Designing a minibinder against a DSBA-like thioredoxin domain

The binder covers a patch of loops and adjoining helices on a DSBA-like thioredoxin domain-containing protein from Alicyclobacillaceae. This surface mixes charged and polar side chains with prolines and aromatic rings. The binder, 63 residues long, meets it with two helices and the loop between them.

The target sequence is: MSGLRYHFDYACPWCYIGAHTIRELAKEGVEIKYKVWKMPPNANPPEKPEGYREAAGVRLKELREETGIRVSSPVQSDTVPALIATKVAEQFGAAASYVEAVYRAHWAEKQDISDRDVLVQLAESVGLNGADFRQALESDAGRAAYETDLQQAADENLDTIPDYVNRADASKRLLIHHFDDMPTLEQLRELAR

The starting binder is: GLKFKSEEEAEEFYHEVKEFLYESEYPDPDDEEYNELYKEKEKLYPMVKEYLKEVRKKKRRRR

Folding the sequences together gives this model.
Amino acid sequence: MSGLRYHFDYACPWCYIGAHTIRELAKEGVEIKYKVWKMPPNANPPEKPEGYREAAGVRLKELREETGIRVSSPVQSDTVPALIATKVAEQFGAAASYVEAVYRAHWAEKQDISDRDVLVQLAESVGLNGADFRQALESDAGRAAYETDLQQAADENLDTIPDYVNRADASKRLLIHHFDDMPTLEQLRELAR
Amino acid sequence: GLKFKSEEEAEEFYHEVKEFLYESEYPDPDDEEYNELYKEKEKLYPMVKEYLKEVRKKKRRRR
């Protein structure tokens, strides 16, 4: 019953899929801490095997049929505003629902998640007061929390997402380097102990 | 080859291409413009990397 930290970026479609499984675990009463991440400028994405992109497309289509999760081409946008907004939503107690809303807006609904008006509308959609949320976005607290999450990832040498970590024991973690590595609900339940 | 006004412009373009390729992990059968953009960026990525490598070599030779 230790719960999990979940490190993600909205630029990663597998993190959208992973967030769905994390949400199912949270419904079982497992505590989830959402940690934002942005690929460092000096980082190199892993090289993909030949045919990876086509195989990933097949896998995402299968997952859509199994789960109803639509993953489609997004509006190209900077994800940092949405990552900061997620930390603001966390301060209002709505991290989980906000993460779900932003992912859907980006990957399923082609909304521009760099747009502040979009981010405020998403906050309203999950029950937050839009004026209060917009005011909080203008403060430093969201950016500070964003930078703290990035610093934790850097301190732990995180170089791939999604990343799932036991909250009580950081040596208990699952790193994902290929969509075949995506954990089942049972694997996450075991990791969370 | 690729031409840039400065090393800074080339680095900005390099990071834009890298992040786009990172996000674009699958083809979208309903969005051919997106799929064609991926093919273009995939070709440009090694070219901009080589450009930056050569610019940095020339800087080291001058000193």

All structures and binding outcomes here come from computer modelling, and none is measured. Each variant is made from the best design so far, called the parent, and compared with it.

1. How does E25H/D28A alter predicted binding? In the binder's loop, E25 forms a salt bridge with target K48 and hydrogen bonds to W14 and Y52, while D28 lies against target S72 and hydrogen bonds to S73. The pair erodes predicted binding, so the parent stays. The model cannot place this variant reliably. Removing both carboxylates probably costs the loop polar anchors, though either change could be responsible.

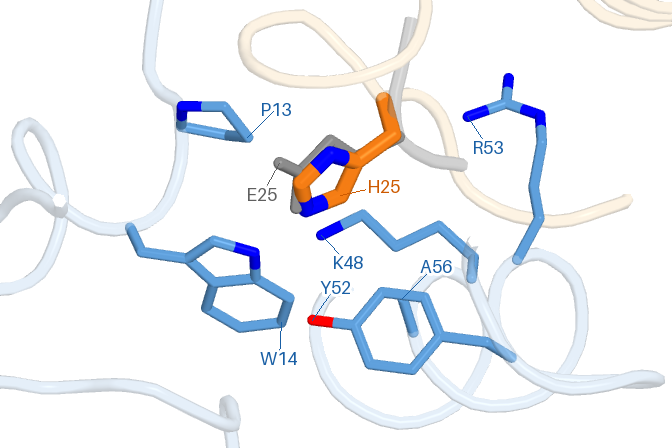
E25H near target W14, K48 and Y52, with the old side chain gray, the new one orange and target residues blue. Throughout, dashed lines are the polar contacts of just the one model drawn; the text counts only contacts that most of the models share.

2. Does Y22D/Y26N improve predicted binding? Binder Y22, in the first helix, rests on target M39 and P45, and the loop's Y26 sits among target P13, A56, L60, V71 and W107. No, predicted binding is worse, and the changes are dropped. No dependable bound structure emerges. Both rings cover largely nonpolar surface, which small polar side chains would probably fill poorly.

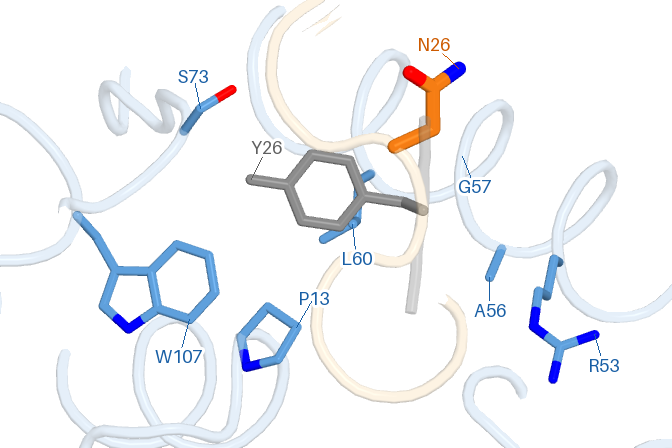
Y26N with target P13, A56, L60 and W107.

3. Which is predicted to bind more tightly, E25L/D28Q or the parent? These changes replace the binder acids that reach target K48 and S73. The parent comes out ahead and is kept. The variant's position is uncertain. Leucine cannot form a salt bridge, and glutamine is longer than aspartate and uncharged, so lost polar contacts are again a plausible cause.

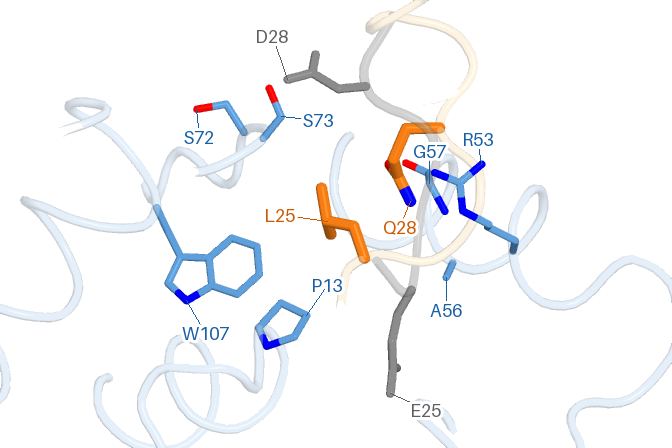
E25L/D28Q overlaid on the parent's pose, near target R53, S72 and S73.

4. Should I expect E25R/Y26L to boost binding? Binder E25 pairs with target K48, and Y26 occupies the pocket by target L60 and W107. No, expect a decline, which leaves the parent in place. The model finds no convincing arrangement. Arginine would bring positive charge toward a lysine, and leucine, although hydrophobic, lacks tyrosine's reach and hydroxyl.

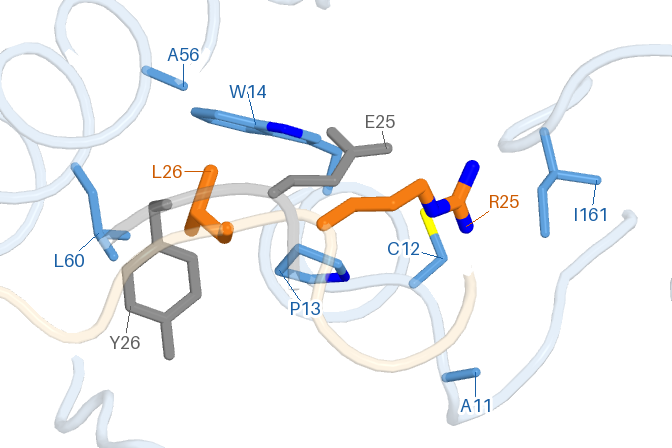
Y26L and E25R with target P13, W14, A56 and L60.

5. What does S24N/P29E do to predicted binding? Both sit in the binder's loop, where S24 hydrogen bonds through its backbone to target R53 and P29 has no lasting target contact. Predicted binding rises greatly, and this variant becomes the parent. N24 keeps the backbone bond and adds a hydrogen bond to target Q76, while E29 forms a salt bridge with target K61. These links may secure the loop, but their shares cannot be separated. Binder E23 also shifts, leaving target P74 and H106 to pair with K38, close to the like charge of D9.

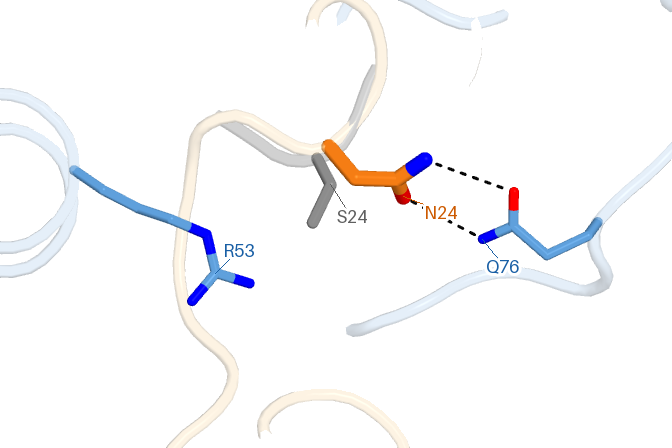
S24N with target R53 and Q76.

6. Is E19Q/F20M predicted to strengthen binding? In the binder's first helix, E19 forms a salt bridge with target K38 and F20 leans on target Q76. No, predicted binding is far worse, and the parent stands. Q19 only grazes K38 and S77, and M20 hardly reaches Q76. Giving up an ion pair and a broad ring together probably loosens this helix's hold.

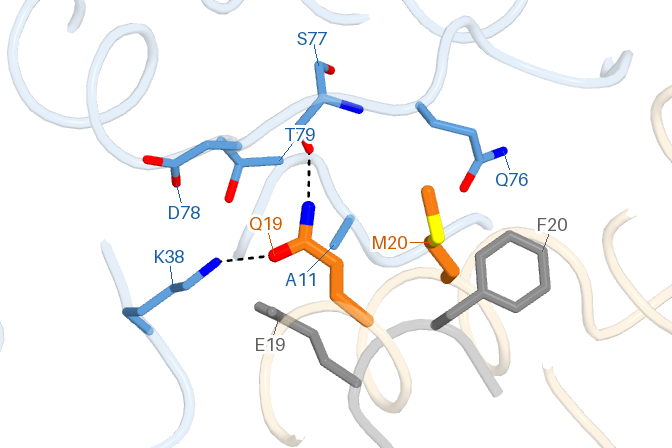
E19Q/F20M with target K38, Q76 and S77.

7. Between K18R/D30Q and the parent, which is expected to bind better? Binder K18, in the first helix, hydrogen bonds to the backbone of target A43, and the loop's D30 forms a salt bridge with target R70. The parent is predicted to bind far better and is retained. The variant has no trustworthy placement. Glutamine gives up the charge that complements R70, and arginine's bulkier tip may fit the backbone site poorly.

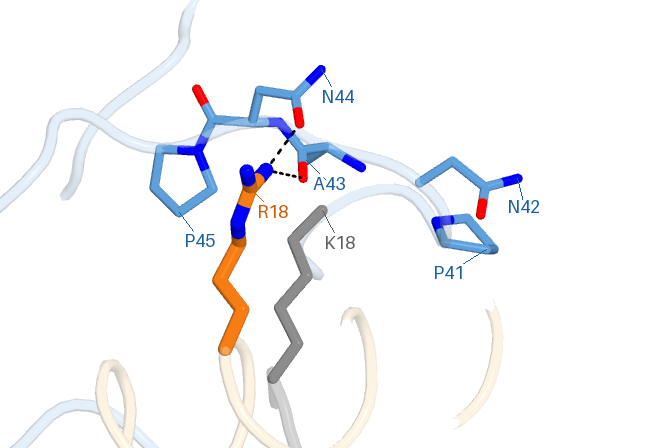
K18R beside target P41, N42, A43 and P45.

8. Should I expect N24T/E25K to boost binding? Binder N24 hydrogen bonds to target R53 and Q76, and E25 now lies against target K48 and Y52. No, a steep decline is predicted, so neither change is kept. The model cannot settle on a complex. Threonine may be too short to reach Q76, and lysine would face the positive K48.

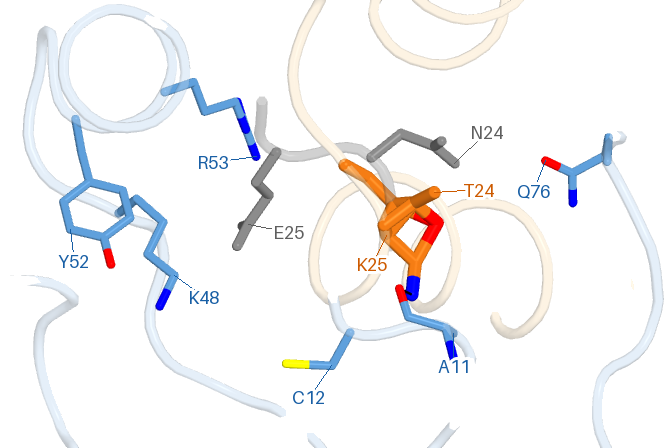
N24T/E25K with target K48, Y52, R53 and Q76.

9. How does D28Q/Y38F affect predicted binding? Binder D28 nestles against target S72 and S73, hydrogen bonding to both the backbone and side chain of S73, while Y38 in the second helix lies on target R53. Predicted binding erodes sharply, and the parent remains. F38 still meets R53, but Q28 loses the backbone bond and the close packing. Other binder residues lose contacts too, F20 with target Q76 and Y26 with V71, and D31 drops its bond to S73. Despite new contacts elsewhere, the longer glutamine seems to unseat the loop.

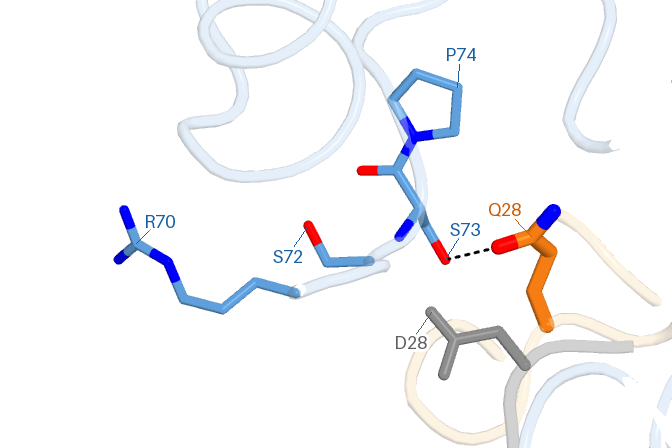
D28Q with target R70, S72, S73 and P74.

10. Does P27L/E29R help predicted binding? In the binder's loop, P27 sits against target R53 and G57, and E29 pairs with target K61. No, it makes predicted binding much worse and is set aside. The bound arrangement is unresolved. Losing proline may relax the loop's shape, while arginine would turn attraction to K61 into repulsion.

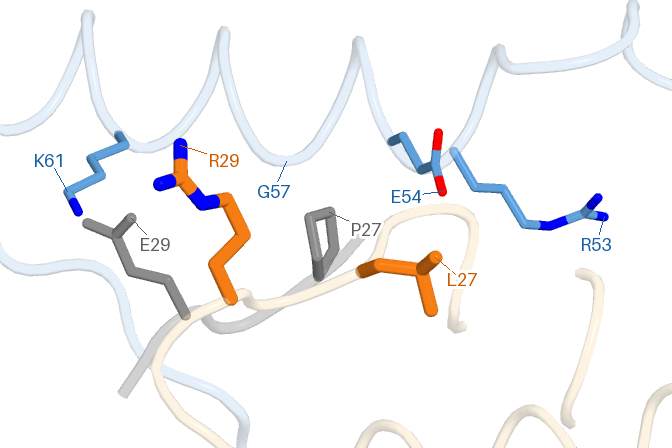
P27L/E29R with target R53, G57 and K61.

11. Which is predicted to bind more tightly, P27E/M47E or the parent? Binder P27 touches target R53 and G57, whereas M47 in the second helix has no regular contact with the target. The parent leads by a wide predicted margin, and it stays. The variant cannot be positioned with confidence. A second setback involving P27 suggests that its compact ring matters, although M47E could also disturb the binder's own fold.

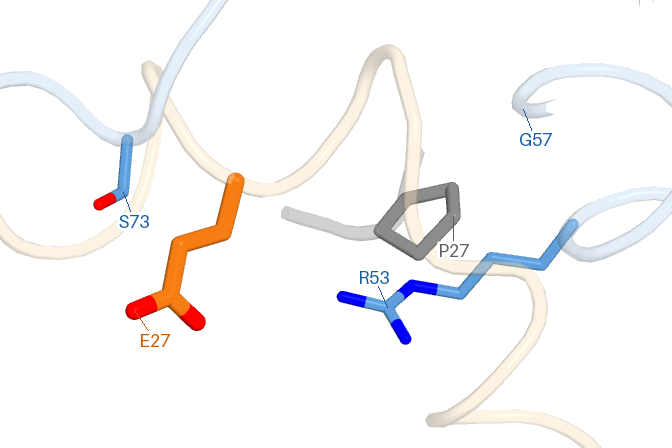
P27E overlaid on the parent's pose, near target R53, G57 and S73.

12. Should I expect stronger binding from Y22L/Y38F? Binder Y22 covers target M39 and P45, and Y38 rests on target R53. No, expect about the same, so the parent is kept. L22 still touches P45, though not M39, and F38 preserves the R53 contact. Both positions appear to accept these hydrophobic substitutes. That makes D28Q the likelier cause of the decline in variant 9, which also carries Y38F.

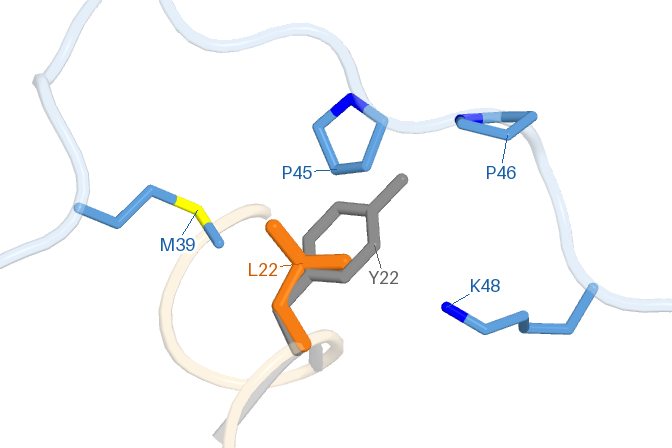
Y22L with target M39, P45, P46 and K48.

13. What effect does E25Q/D28Y have on predicted binding? Binder E25 lies by target K48 and Y52, and D28 grips target S73. Predicted binding falls steeply, and the variant is discarded. Modelling gives no reliable complex. Glutamine keeps glutamate's size but loses its charge, and tyrosine is probably too bulky for a site that suits a short aspartate.

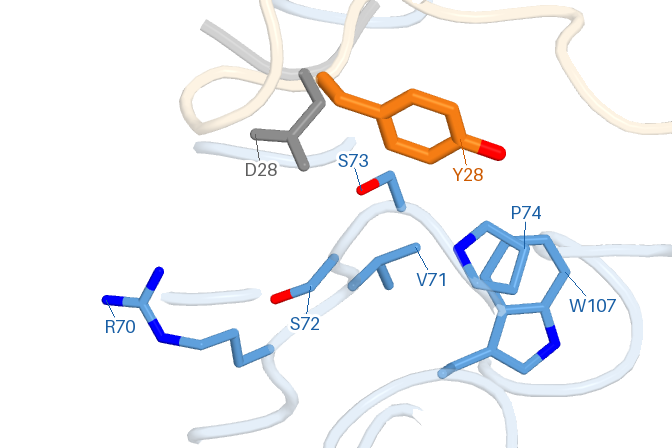
D28Y with target V71, S72, S73 and W107.

14. Does E25H/E29Y improve predicted binding? Binder E25 sits beside target K48 and Y52, and E29 forms a salt bridge with target K61. No, predicted binding is far worse, and the parent carries on. Where the variant would sit is unclear. Each change removes a negative charge near a target lysine, which plausibly weakens the loop's attraction to this surface.

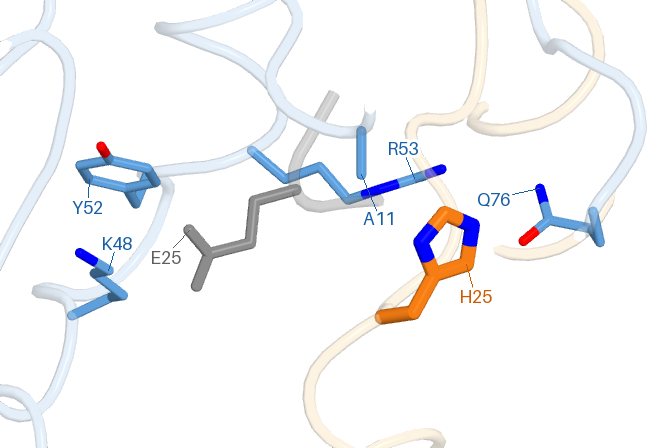
E25H overlaid on the parent's pose, near target K48, Y52 and R53.

15. Of F20V/Y22R and the parent, which is predicted to be the tighter binder? In the binder's first helix, F20 contacts target Q76 and Y22 contacts target M39 and P45. The parent is predicted to be much tighter and is retained. V20 has no persistent target contact. R22 keeps M39 and P45 and hydrogen bonds to the backbone of A43, a bond that binder K18 loses. As in variant 6, a smaller residue at 20 accompanies the decline, though the rearrangement around R22 may contribute.

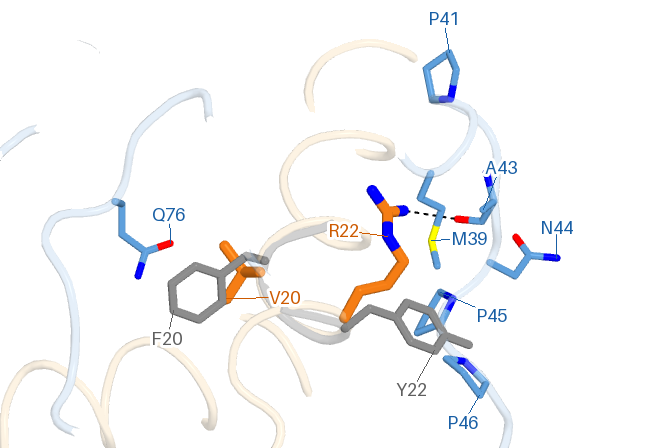
F20V/Y22R with target M39, A43, P45 and Q76.

16. Can I expect E23F/D31N to boost binding? Binder E23, at the end of the first helix, touches target A11 and pairs with K38 but sits near the acidic D9, while the loop's D31 hydrogen bonds to target S73. Yes, a boost is predicted, and this variant becomes the parent. F23 lies against target D9, A11, C12 and I161, and N31 keeps the S73 bond. Binder H15 also gains contact with target M39 and P40. Replacing an awkwardly placed acid with a well-packed ring is the likely benefit, though D31N is not tested separately.

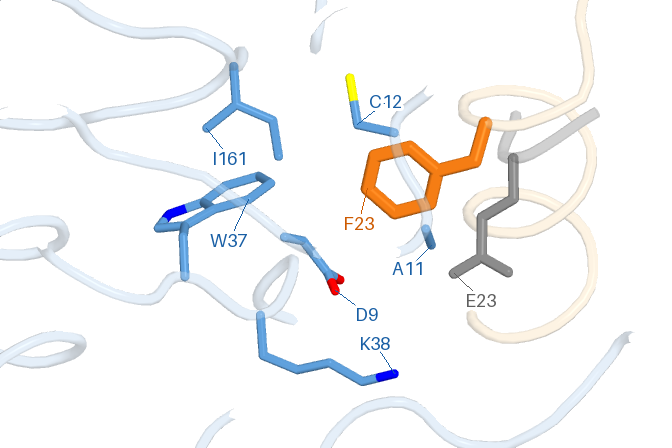
E23F with target D9, A11, C12, K38 and I161.

17. How does E29N/Y38G change predicted binding? In this parent, binder E29 only brushes target K61, and Y38 lies on target R53. Predicted binding drops sharply, so the changes are left behind. N29 makes no stable contact, G38 scarcely meets R53, and contacts along the first helix shift. Since phenylalanine appears tolerated at 38, losing the ring is a likely cause, and glycine may also destabilize the second helix.

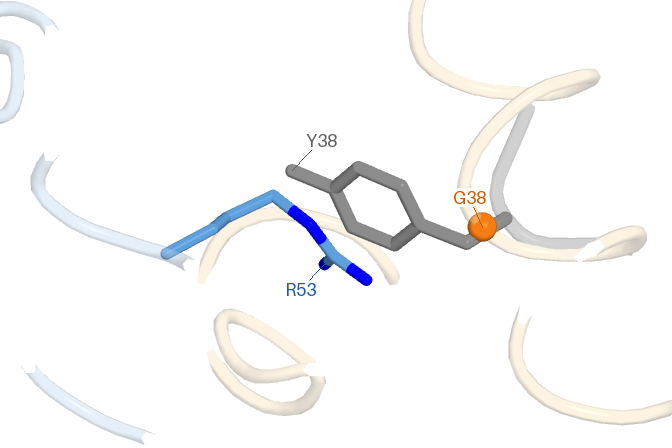
Y38G beside target R53.

18. Does Y14K/Y34F improve predicted binding? Binder Y14 in the first helix has no consistent target contact, and Y34 in the second rests on target S73. No, the predicted effect is roughly neutral, and the parent stays. K14 makes no steady contact either, and F34 still meets S73, suggesting that the hydroxyl at 34 adds little.

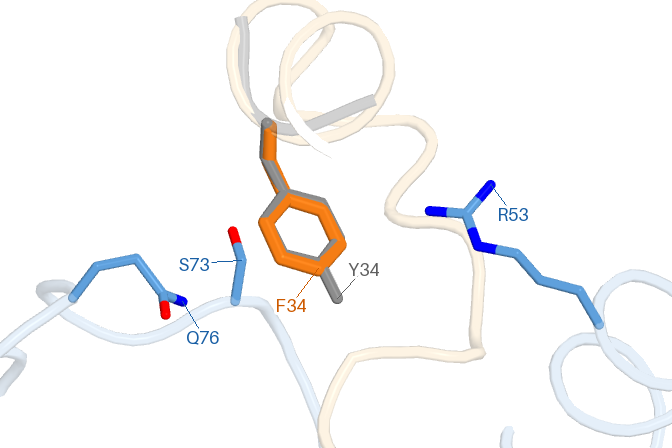
Y34F with target R53, S73 and Q76.

The best design overall is variant 16, which carries E23F/S24N/P29E/D31N. It is predicted to bind far better than the start, and its interface is modelled with confidence.

Its sequence is: GLKFKSEEEAEEFYHEVKEFLYFNEYPDEDNEEYNELYKEKEKLYPMVKEYLKEVRKKKRRRR

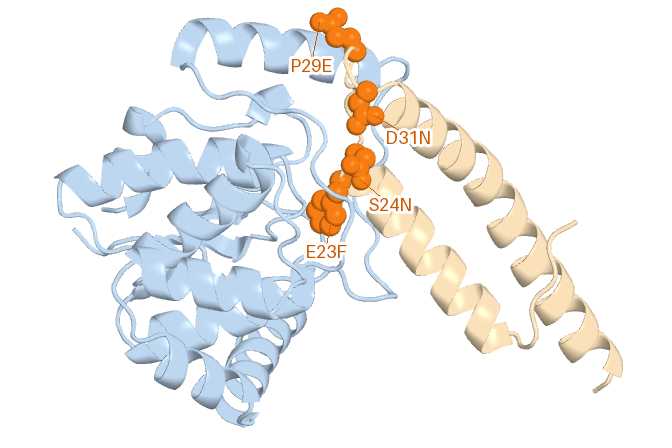
The final complex, with the target pale blue, the binder pale orange and side chains that differ from the start as orange spheres.

What does this target want from a binder? Every variant pairs changes, so preferences at single positions are inferences. The predictions favor a loop that keeps Y26 in the pocket of target P13, L60, V71 and W107, a compact P27 against R53 and G57, and a short D28 bonded to S73. Around these, they favor binder N24 reaching target Q76 and acids at 25, 29 and 30 facing K48, K61 and R70, although the K61 contact is faint in the final design.

In the first helix, the predictions favor phenylalanine at 23 against target A11, C12 and I161, along with K18 bonded to the target backbone, E19 paired with K38 and F20 on Q76. Binder position 22 appears to accept tyrosine or leucine, and 34 and 38 tyrosine or phenylalanine. The predictions weigh against neutralizing or reversing the acids at 25, 29 and 30, lengthening D28, replacing P27, and losing the rings at 20, 26 and 38.